# Interface mutations in a nanobody designed against a DUF3846 protein

The starting design is a 120-residue nanobody (VHH), modelled with all three CDR loops against a bacterial DUF3846 domain-containing protein.

Starting design: QLQLVETGGGLVKPGGSLRLSCVVSGFSVNLYRMAWVRQAPGKELEWVSDIWALFDDTYYADSVKGRFTISTDNAKNTLYLQMSSLKPEDTAVYYCARVQNHGGERKVYWGQGTQVTVSS

Target: MNVLIVEPEKVPREAEIGSSLKDMQEIVDGYIEAVYPYDDPVALVCNEEGKLNGLPLNRKLEDYDIIAGTFFICGLKEDNFDSLPPDLMTKYKEKFAQPEQFVRLGRSIIAVPMEPENEPKQPRQKKEPGHDER

This is the structural model for those sequences.
């Protein structure tokens, strides 16, 4: 099924994933939960213990929650998960287009756009090559 | 409006059977993890069983495994607990619940509960 994958510190990406429980668990790196925060017929699928397991904070969920770890958005049809329709794919790709970092200030956690303004002026090193493992 | 209504509790002799029902309104049982949780007199809450019907993903506590069966009927938006080989230790109030973890903070929406009493 076609979904929108949203990873910490990355722009959203479209992907085709399997529809089994294990396929979805592999995407979120753990046990899944689904929430239905929007009026659109979509599910937001995330790690059910993402904060407890210390996964990186990813995006704000409206004004009342923060999602930890990778999540994805899929469609809903007849009380089942389905592919995200193209118009909704575009909508949620735009909604989550801006990656966020999260900063603790006292008891508060504040979302900040991911931009160089929070980094030293020093030139960045080039990325390391990919993993040795396959 | 979220509503979970349990029925099917009662008095039964040891070795007997009961089927608990939970009729749900305001959401689909298929799209959420649903649970049965019980509380015996003077005891803490005990997680009995849960199901995510969309994936046919089930869990049973060791104390009920092989004796209890959790299921759903999506057309009736209903959760069931089939209990067999009942023991006096199964005496409790049984609650139907919708479970959300919010990344590790469990939030549970409860029904009113139904009393099950296993006694000679």
């Amino acid at each position: 099924m076609n979904v929108l994958i949203v990873e910490p510190e990355k722009v959203p990406r479209e992907a085709e994933i399997g529809s089994s429980l294990k396929d979805m668990q592999e995407i979120v790196d753990g046990y899944i939960e689904a929430v239905y925060p929007y009026d659109d017929p979509v599910a937001l699928v995330c790690n059910e213990e993402g904060k407890l397991n210390g996964l990186p904070l990813n995006r704000k969920l409206e004004d009342y929650d923060i999602i930890a770890g990778t999540f994805f958005i899929c469609g809903l049809k007849e009380d089942n998960f389905d592919s995200l329709p193209p118009d909704l794919m575009t909508k949620y790709k735009e909604k989550f287009a801006q990656p966020e970092q999260f900063v603790r200030l006292g008891r508060s956690i504040i979302a900040v756009p991911m931009e160089p303004e929070n980094e030293p002026k020093q030139p960045r090193q080039k990325k390391e090559p990919g993993h040795d493992e396959r | 409006q979220l509503q979970l209504v349990e029925t099917g509790g009662g008095l039964v002799k040891p070795g007997g059977s009961l089927r608990l029902s939970c009729v749900v309104s305001g959401f689909s049982v298929n799209l959420y993890r649903m649970a049965w949780v019980r509380q015996a007199p003077g005891k803490e809450l005990e997680w009995v069983s849960d199901i995510w019907a969309l994936f046919d993903d089930t869990y049973y506590a060791d104390s009920v495994k092989g004796r209890f069966t959790i299921s759903t009927d999506n057309a009736k938006n209903t959760l069931y607990l089939q209990m067999s080989s009942l023991k006096p230790e199964d005496t409790a109030v049984y609650y139907c619940a919708r479970v959300q973890n919010h990344g590790g903070e469990r939030k549970v929406y409860w029904g009113q509960g139904t009393q099950v009493t296993v006694s000679s």

In CDR1, binder Asn30 hydrogen-bonds to the backbone of target Asp79, while binder Leu31 and Tyr32 lean on target Tyr36. CDR2 lays Trp52, Leu54 and Phe55 across a largely hydrophobic surface that includes target Leu21, Ile32 and Phe81. CDR3 forms hydrogen bonds, many through its backbone, with target Glu33, Asp65 and the stretch from Glu48 to Leu52. Numbering is sequential along each chain and follows no antibody scheme.

All structures, and the effect of every mutation, are inferred from a predictive model rather than measured. Each trial mutates the template, meaning the best binder so far.

## Trial 1: Leu54Tyr

Binder Leu54, in CDR2, rests against target Asn80 and Phe81. With tyrosine here, the model finds binding less likely, and leucine stays. Tyrosine keeps both contacts and adds a hydrogen bond to the backbone of target Phe81, so the contacts alone do not explain the loss.

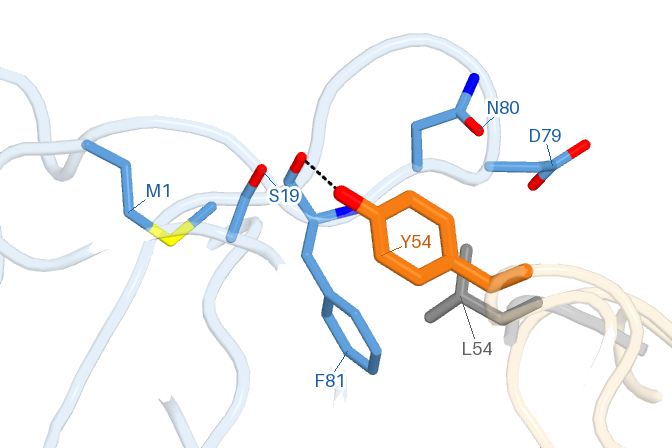
Leu54Tyr near target Asn80 and Phe81, with the old side chain gray, the new one orange and target residues blue. Only one of the repeated predictions is pictured each time, with dashes for its possible hydrogen bonds; some don't hold up in repeat predictions, and the text doesn't count them.

## Trial 2: Asp57Leu

Leucine replaces CDR2 Asp57, which lies against target Leu21. The predicted chance of binding is about the same, and the template is unchanged. Leucine also meets target Leu21, while binder His102 loses a backbone hydrogen bond to target Glu33.

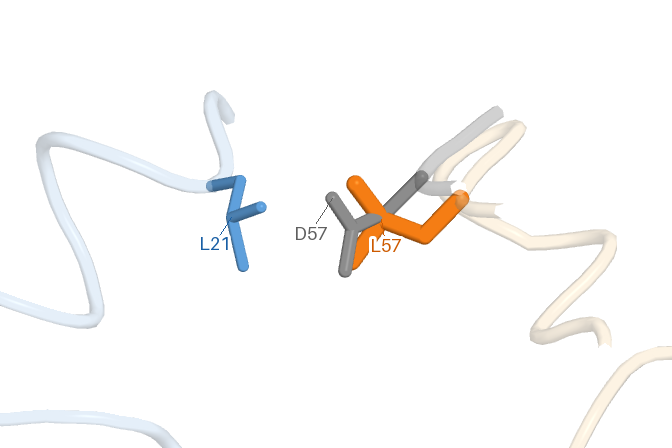
Asp57Leu beside target Leu21.

## Trial 3: Ser28Lys

Ser28 in CDR1, which only grazes target Asp79, becomes lysine. By the model, the variant is about as likely to bind, so serine remains. Lysine forms a salt bridge with target Asp79, but the cost of desolvating and ordering a flexible side chain may cancel the gain.

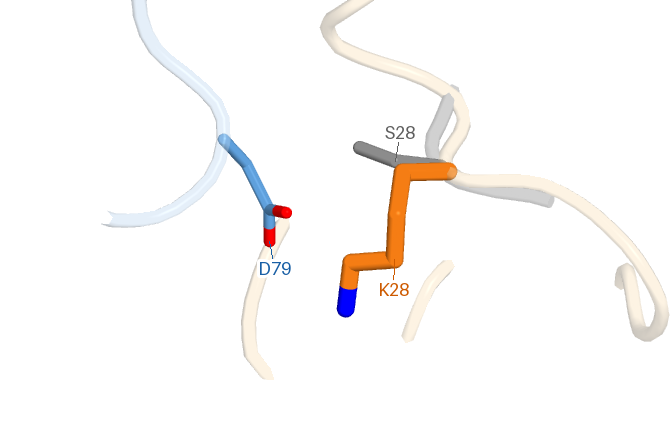
Ser28Lys beside target Asp79.

## Trial 4: Asn30Arg

Arginine replaces CDR1 Asn30, a hydrogen-bond partner of the target Asp79 backbone. This design is more likely to bind, by the model, and becomes the template. Arginine preserves that bond, lies along target Asp79 and adds a hydrogen bond to target Asn80; binder Ser28 also gains one to target Asp79. The longer side chain probably engages this loop more fully.

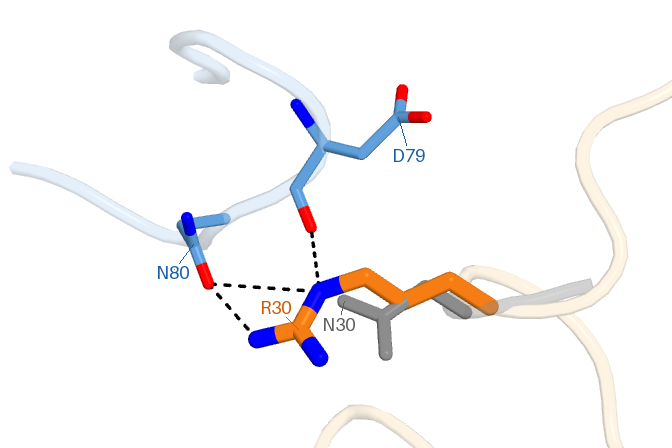
Asn30Arg with target Asp79 and Asn80.

## Trial 5: Asp57Leu

Binder Asp57, still against target Leu21, changes to leucine on the Arg30 template. The model sees little difference in the likelihood of binding, and aspartate stays. Leucine retains the contact. Elsewhere, a new salt bridge from binder Arg33 to target Glu48 may be offset by lost contacts with target Asn80 and Glu33.

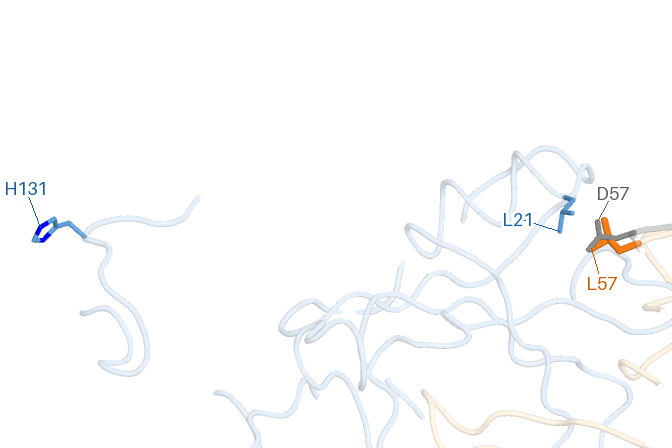
Asp57Leu with target Leu21 and His131.

## Trial 6: Arg30Gly

Binder Arg30, which engages target Asp79 and Asn80, becomes glycine. Predicted binding is far less likely, so arginine is kept. The model cannot place this variant reliably, leaving no contacts to interpret. Loss of the side chain and a more flexible CDR1 are both plausible causes.

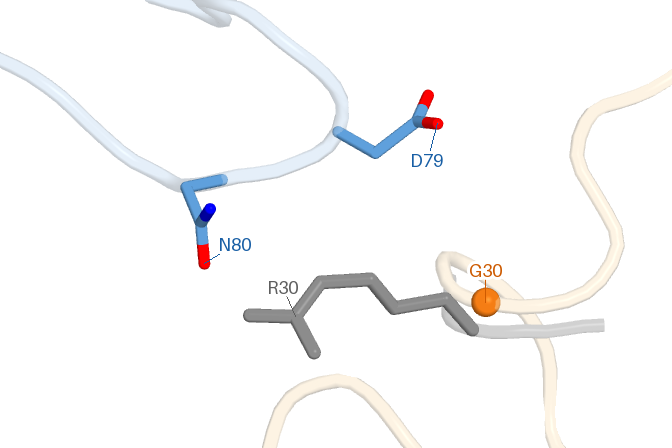
Arg30Gly with target Asp79 and Asn80.

## Trial 7: Asp50Tyr

Tyrosine replaces CDR2 Asp50, which in this template forms a salt bridge with the target's terminal Arg134. The model rates the variant less likely to bind, and it is set aside. Tyrosine finds no lasting partner, and CDR3 loses backbone hydrogen bonds to target Glu33 and Gly50. New salt bridges from binder Arg33 to target Glu33 and Glu48 apparently do not compensate.

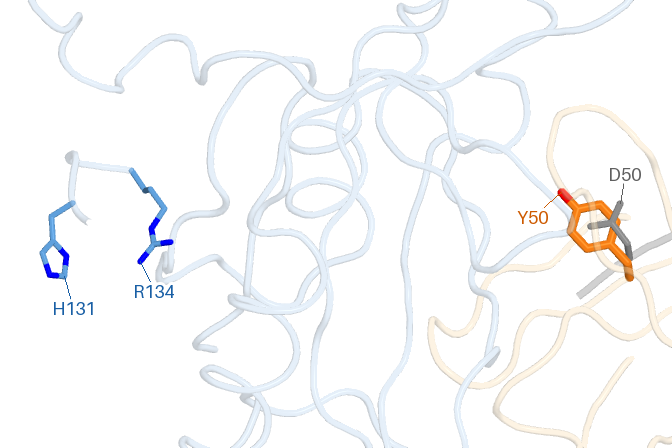
Asp50Tyr with target His131 and Arg134.

## Trial 8: Leu54Ala

Binder Leu54, in contact with target Asn80 and Phe81, becomes alanine. Binding is less likely in the prediction, and the template stands. Alanine reaches only target Phe81, and some CDR3 backbone hydrogen bonds disappear. Together with the tyrosine result, this suggests that leucine's size and shape suit the site.

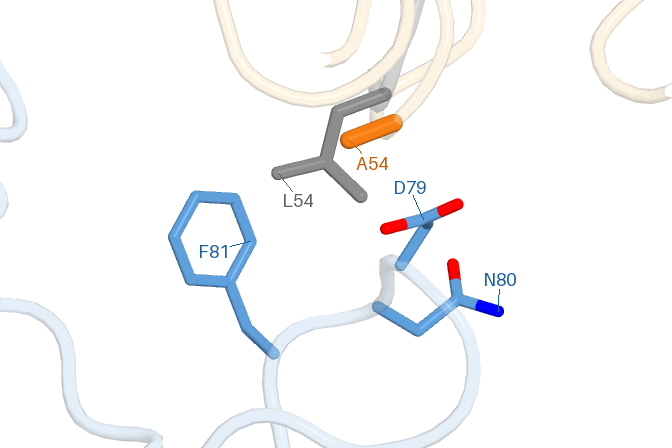
Leu54Ala with target Asp79, Asn80 and Phe81.

## Trial 9: Gly103Glu

Glutamate replaces CDR3 Gly103, whose backbone hydrogen-bonds to target Glu33, Glu48, Gly50, Lys51 and Leu52. The model judges this design more likely to bind, and Glu103 joins Arg30 in the template.

The backbone bond to target Glu48 persists, while the new side chain lies against target Glu49 and Lys51 and hydrogen-bonds to the backbone of target Gly50, Lys51 and Leu52. These last residues form a helical turn, and a carboxylate is well suited to capping the free amide groups at the start of a helix. That cap, perhaps helped by new contacts between binder His102 and target Glu33, seems to outweigh the hydrogen bonds lost by binder Asn101.

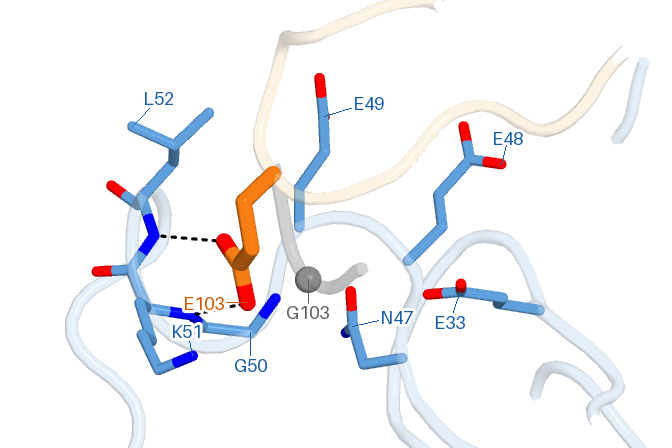
Gly103Glu with target Glu33 and the segment from Asn47 to Leu52.

## Trial 10: Leu54Pro

Proline takes the place of binder Leu54, next to target Asn80 and Phe81. The result is less likely to bind, by the model, and is not carried forward. Proline touches only target Phe81, and binder Arg30 loses its hydrogen bond to target Asn80. Again leucine appears the better fit, and proline may also constrain the loop.

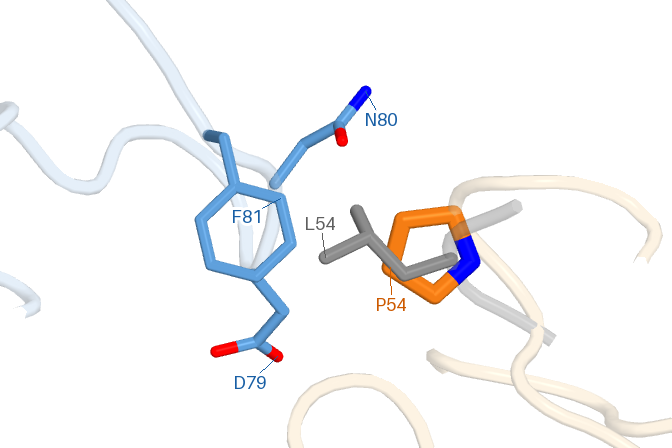
Leu54Pro with target Asp79, Asn80 and Phe81.

## Trial 11: Trp52Leu

CDR2 Trp52, which covers Ile32 and Ala34 on a target strand, becomes leucine. The model makes binding far less likely, and tryptophan stays. Leucine holds no stable contact with the target, and binder Gln100 loses its hydrogen bond to the backbone of target Ala34. The smaller side chain probably cannot span the gap to the strand.

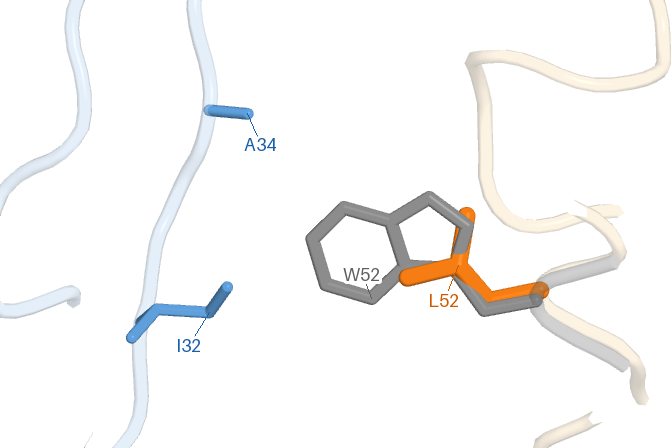
Trp52Leu with target Ile32 and Ala34.

## Trial 12: Arg33Trp

Tryptophan replaces CDR1 Arg33, which has no consistent target partner in this template. The variant is predicted to be less likely to bind, so arginine remains. Tryptophan gains a contact with target Arg134, which does not explain the decline. Removing a positive charge near the target's glutamates may contribute.

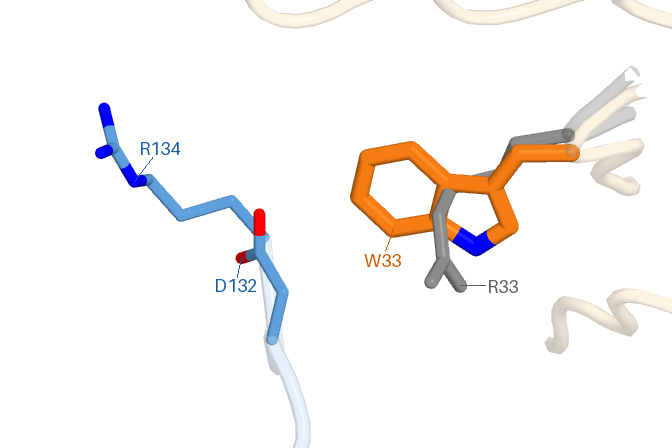
Arg33Trp with target Asp132 and Arg134.

## Trial 13: Trp52Ile

Binder Trp52, lying over target Ile32 and Ala34, changes to isoleucine. By the model, this variant is far less likely to bind, and the template holds. Like leucine, isoleucine loses steady contact, and the bond from binder Gln100 to target Ala34 disappears. Hydrophobicity alone seems insufficient without the reach of the broad indole ring.

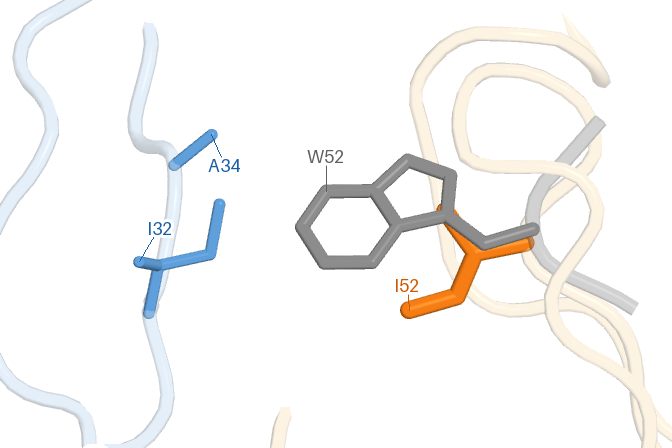
Trp52Ile with target Ile32 and Ala34.

## Trial 14: His102Arg

Arginine replaces CDR3 His102, which hydrogen-bonds to target Glu33 and Asp65. The modelled likelihood of binding falls, and histidine is retained. Arginine still touches target Glu33 and forms a salt bridge with target Asp65, but it sits close to target Lys51. Repulsion from that lysine and the lost hydrogen bond to Glu33 may outweigh the new pairing.

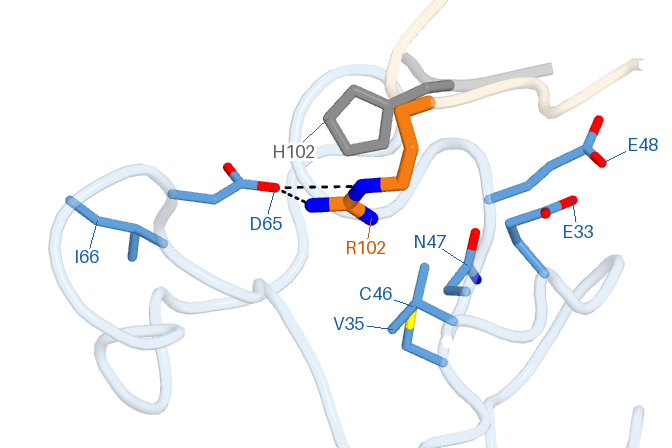
His102Arg with target Glu33, Glu48 and Asp65.

## Trial 15: Phe55Trp

CDR2 Phe55, nestled among target Leu21, Met24, Ile32 and Phe81, becomes tryptophan. The model finds this design less likely to bind, and phenylalanine stays. Tryptophan touches the same residues, so the contacts give no clear reason; its larger ring may fit less comfortably.

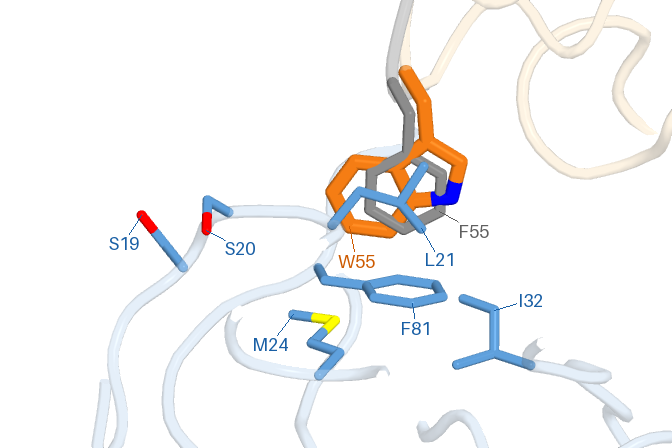
Phe55Trp with target Leu21, Met24, Ile32 and Phe81.

## Trial 16: Asp57Leu

Leucine replaces binder Asp57, the neighbour of target Leu21, on the template carrying Arg30 and Glu103. Binding is now more likely, by the model, and the mutation is adopted. Leucine contacts target Glu133 as well as Leu21. Broader packing and removal of a negative charge near that glutamate may help. Since the same mutation is neutral in trials 2 and 5, its benefit appears to depend on the Glu103 background.

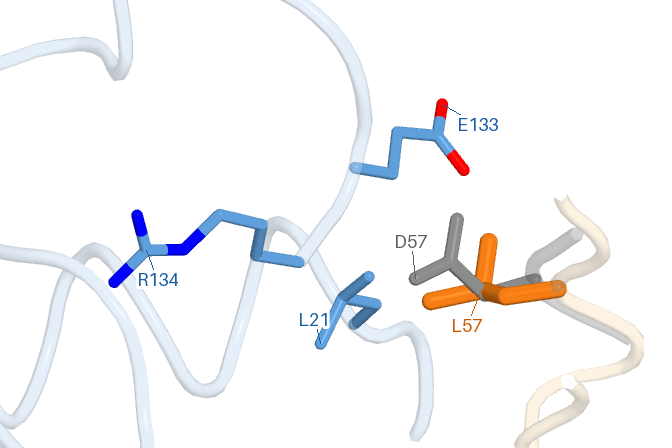
Asp57Leu with target Leu21, Glu133 and Arg134.

## Trial 17: Asn101Phe

CDR3 Asn101, now only brushing target Glu33 and Glu48, becomes phenylalanine. The predicted likelihood of binding is essentially unchanged, and asparagine remains. The ring settles against target Glu48 and Arg134, charged partners that probably offer it little hydrophobic burial.

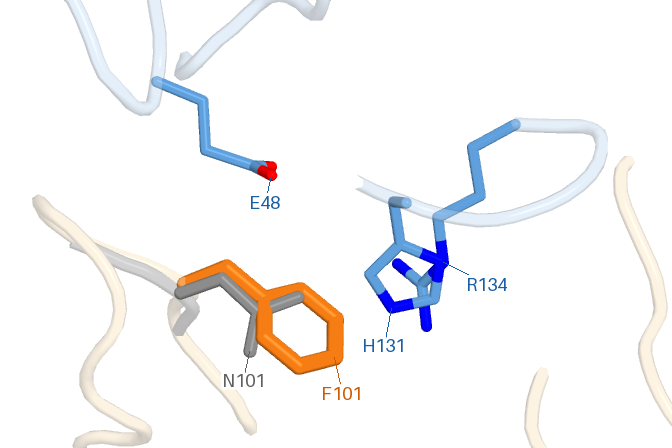
Asn101Phe with target Glu48, His131 and Arg134.

## The final design and the target's preferences

The best design carries Asn30Arg, Asp57Leu and Gly103Glu. By the model, it is far more likely to bind than the starting design, and its interface is predicted with confidence.

Final design: QLQLVETGGGLVKPGGSLRLSCVVSGFSVRLYRMAWVRQAPGKELEWVSDIWALFDLTYYADSVKGRFTISTDNAKNTLYLQMSSLKPEDTAVYYCARVQNHEGERKVYWGQGTQVTVSS

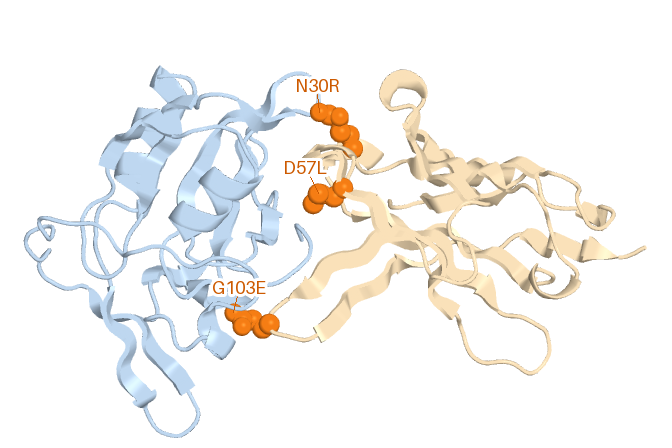
The final complex, with the target pale blue, the binder pale orange and side chains that differ from the start as orange spheres.

The predictions favor a closely fitted hydrophobic CDR2: tryptophan at 52 over target Ile32 and Ala34, leucine at 54 against target Asn80 and Phe81, and phenylalanine at 55 in the neighbouring hydrophobic patch. Leucine at 57 helps once Glu103 is present.

Around this core, they favor polar side chains with specific partners: arginine at binder position 30 for target Asp79 and Asn80, histidine at 102 for target Glu33 and Asp65, and glutamate at 103 for the backbone of the target's helical turn.

They disfavor glycine at binder position 30 and smaller aliphatic residues at 52 most strongly. Also best avoided are tyrosine, alanine or proline at 54, tryptophan at 33 or 55, tyrosine at 50 and arginine at 102. An added contact, as with binder Lys28 or Phe101, does not by itself make predicted binding more likely.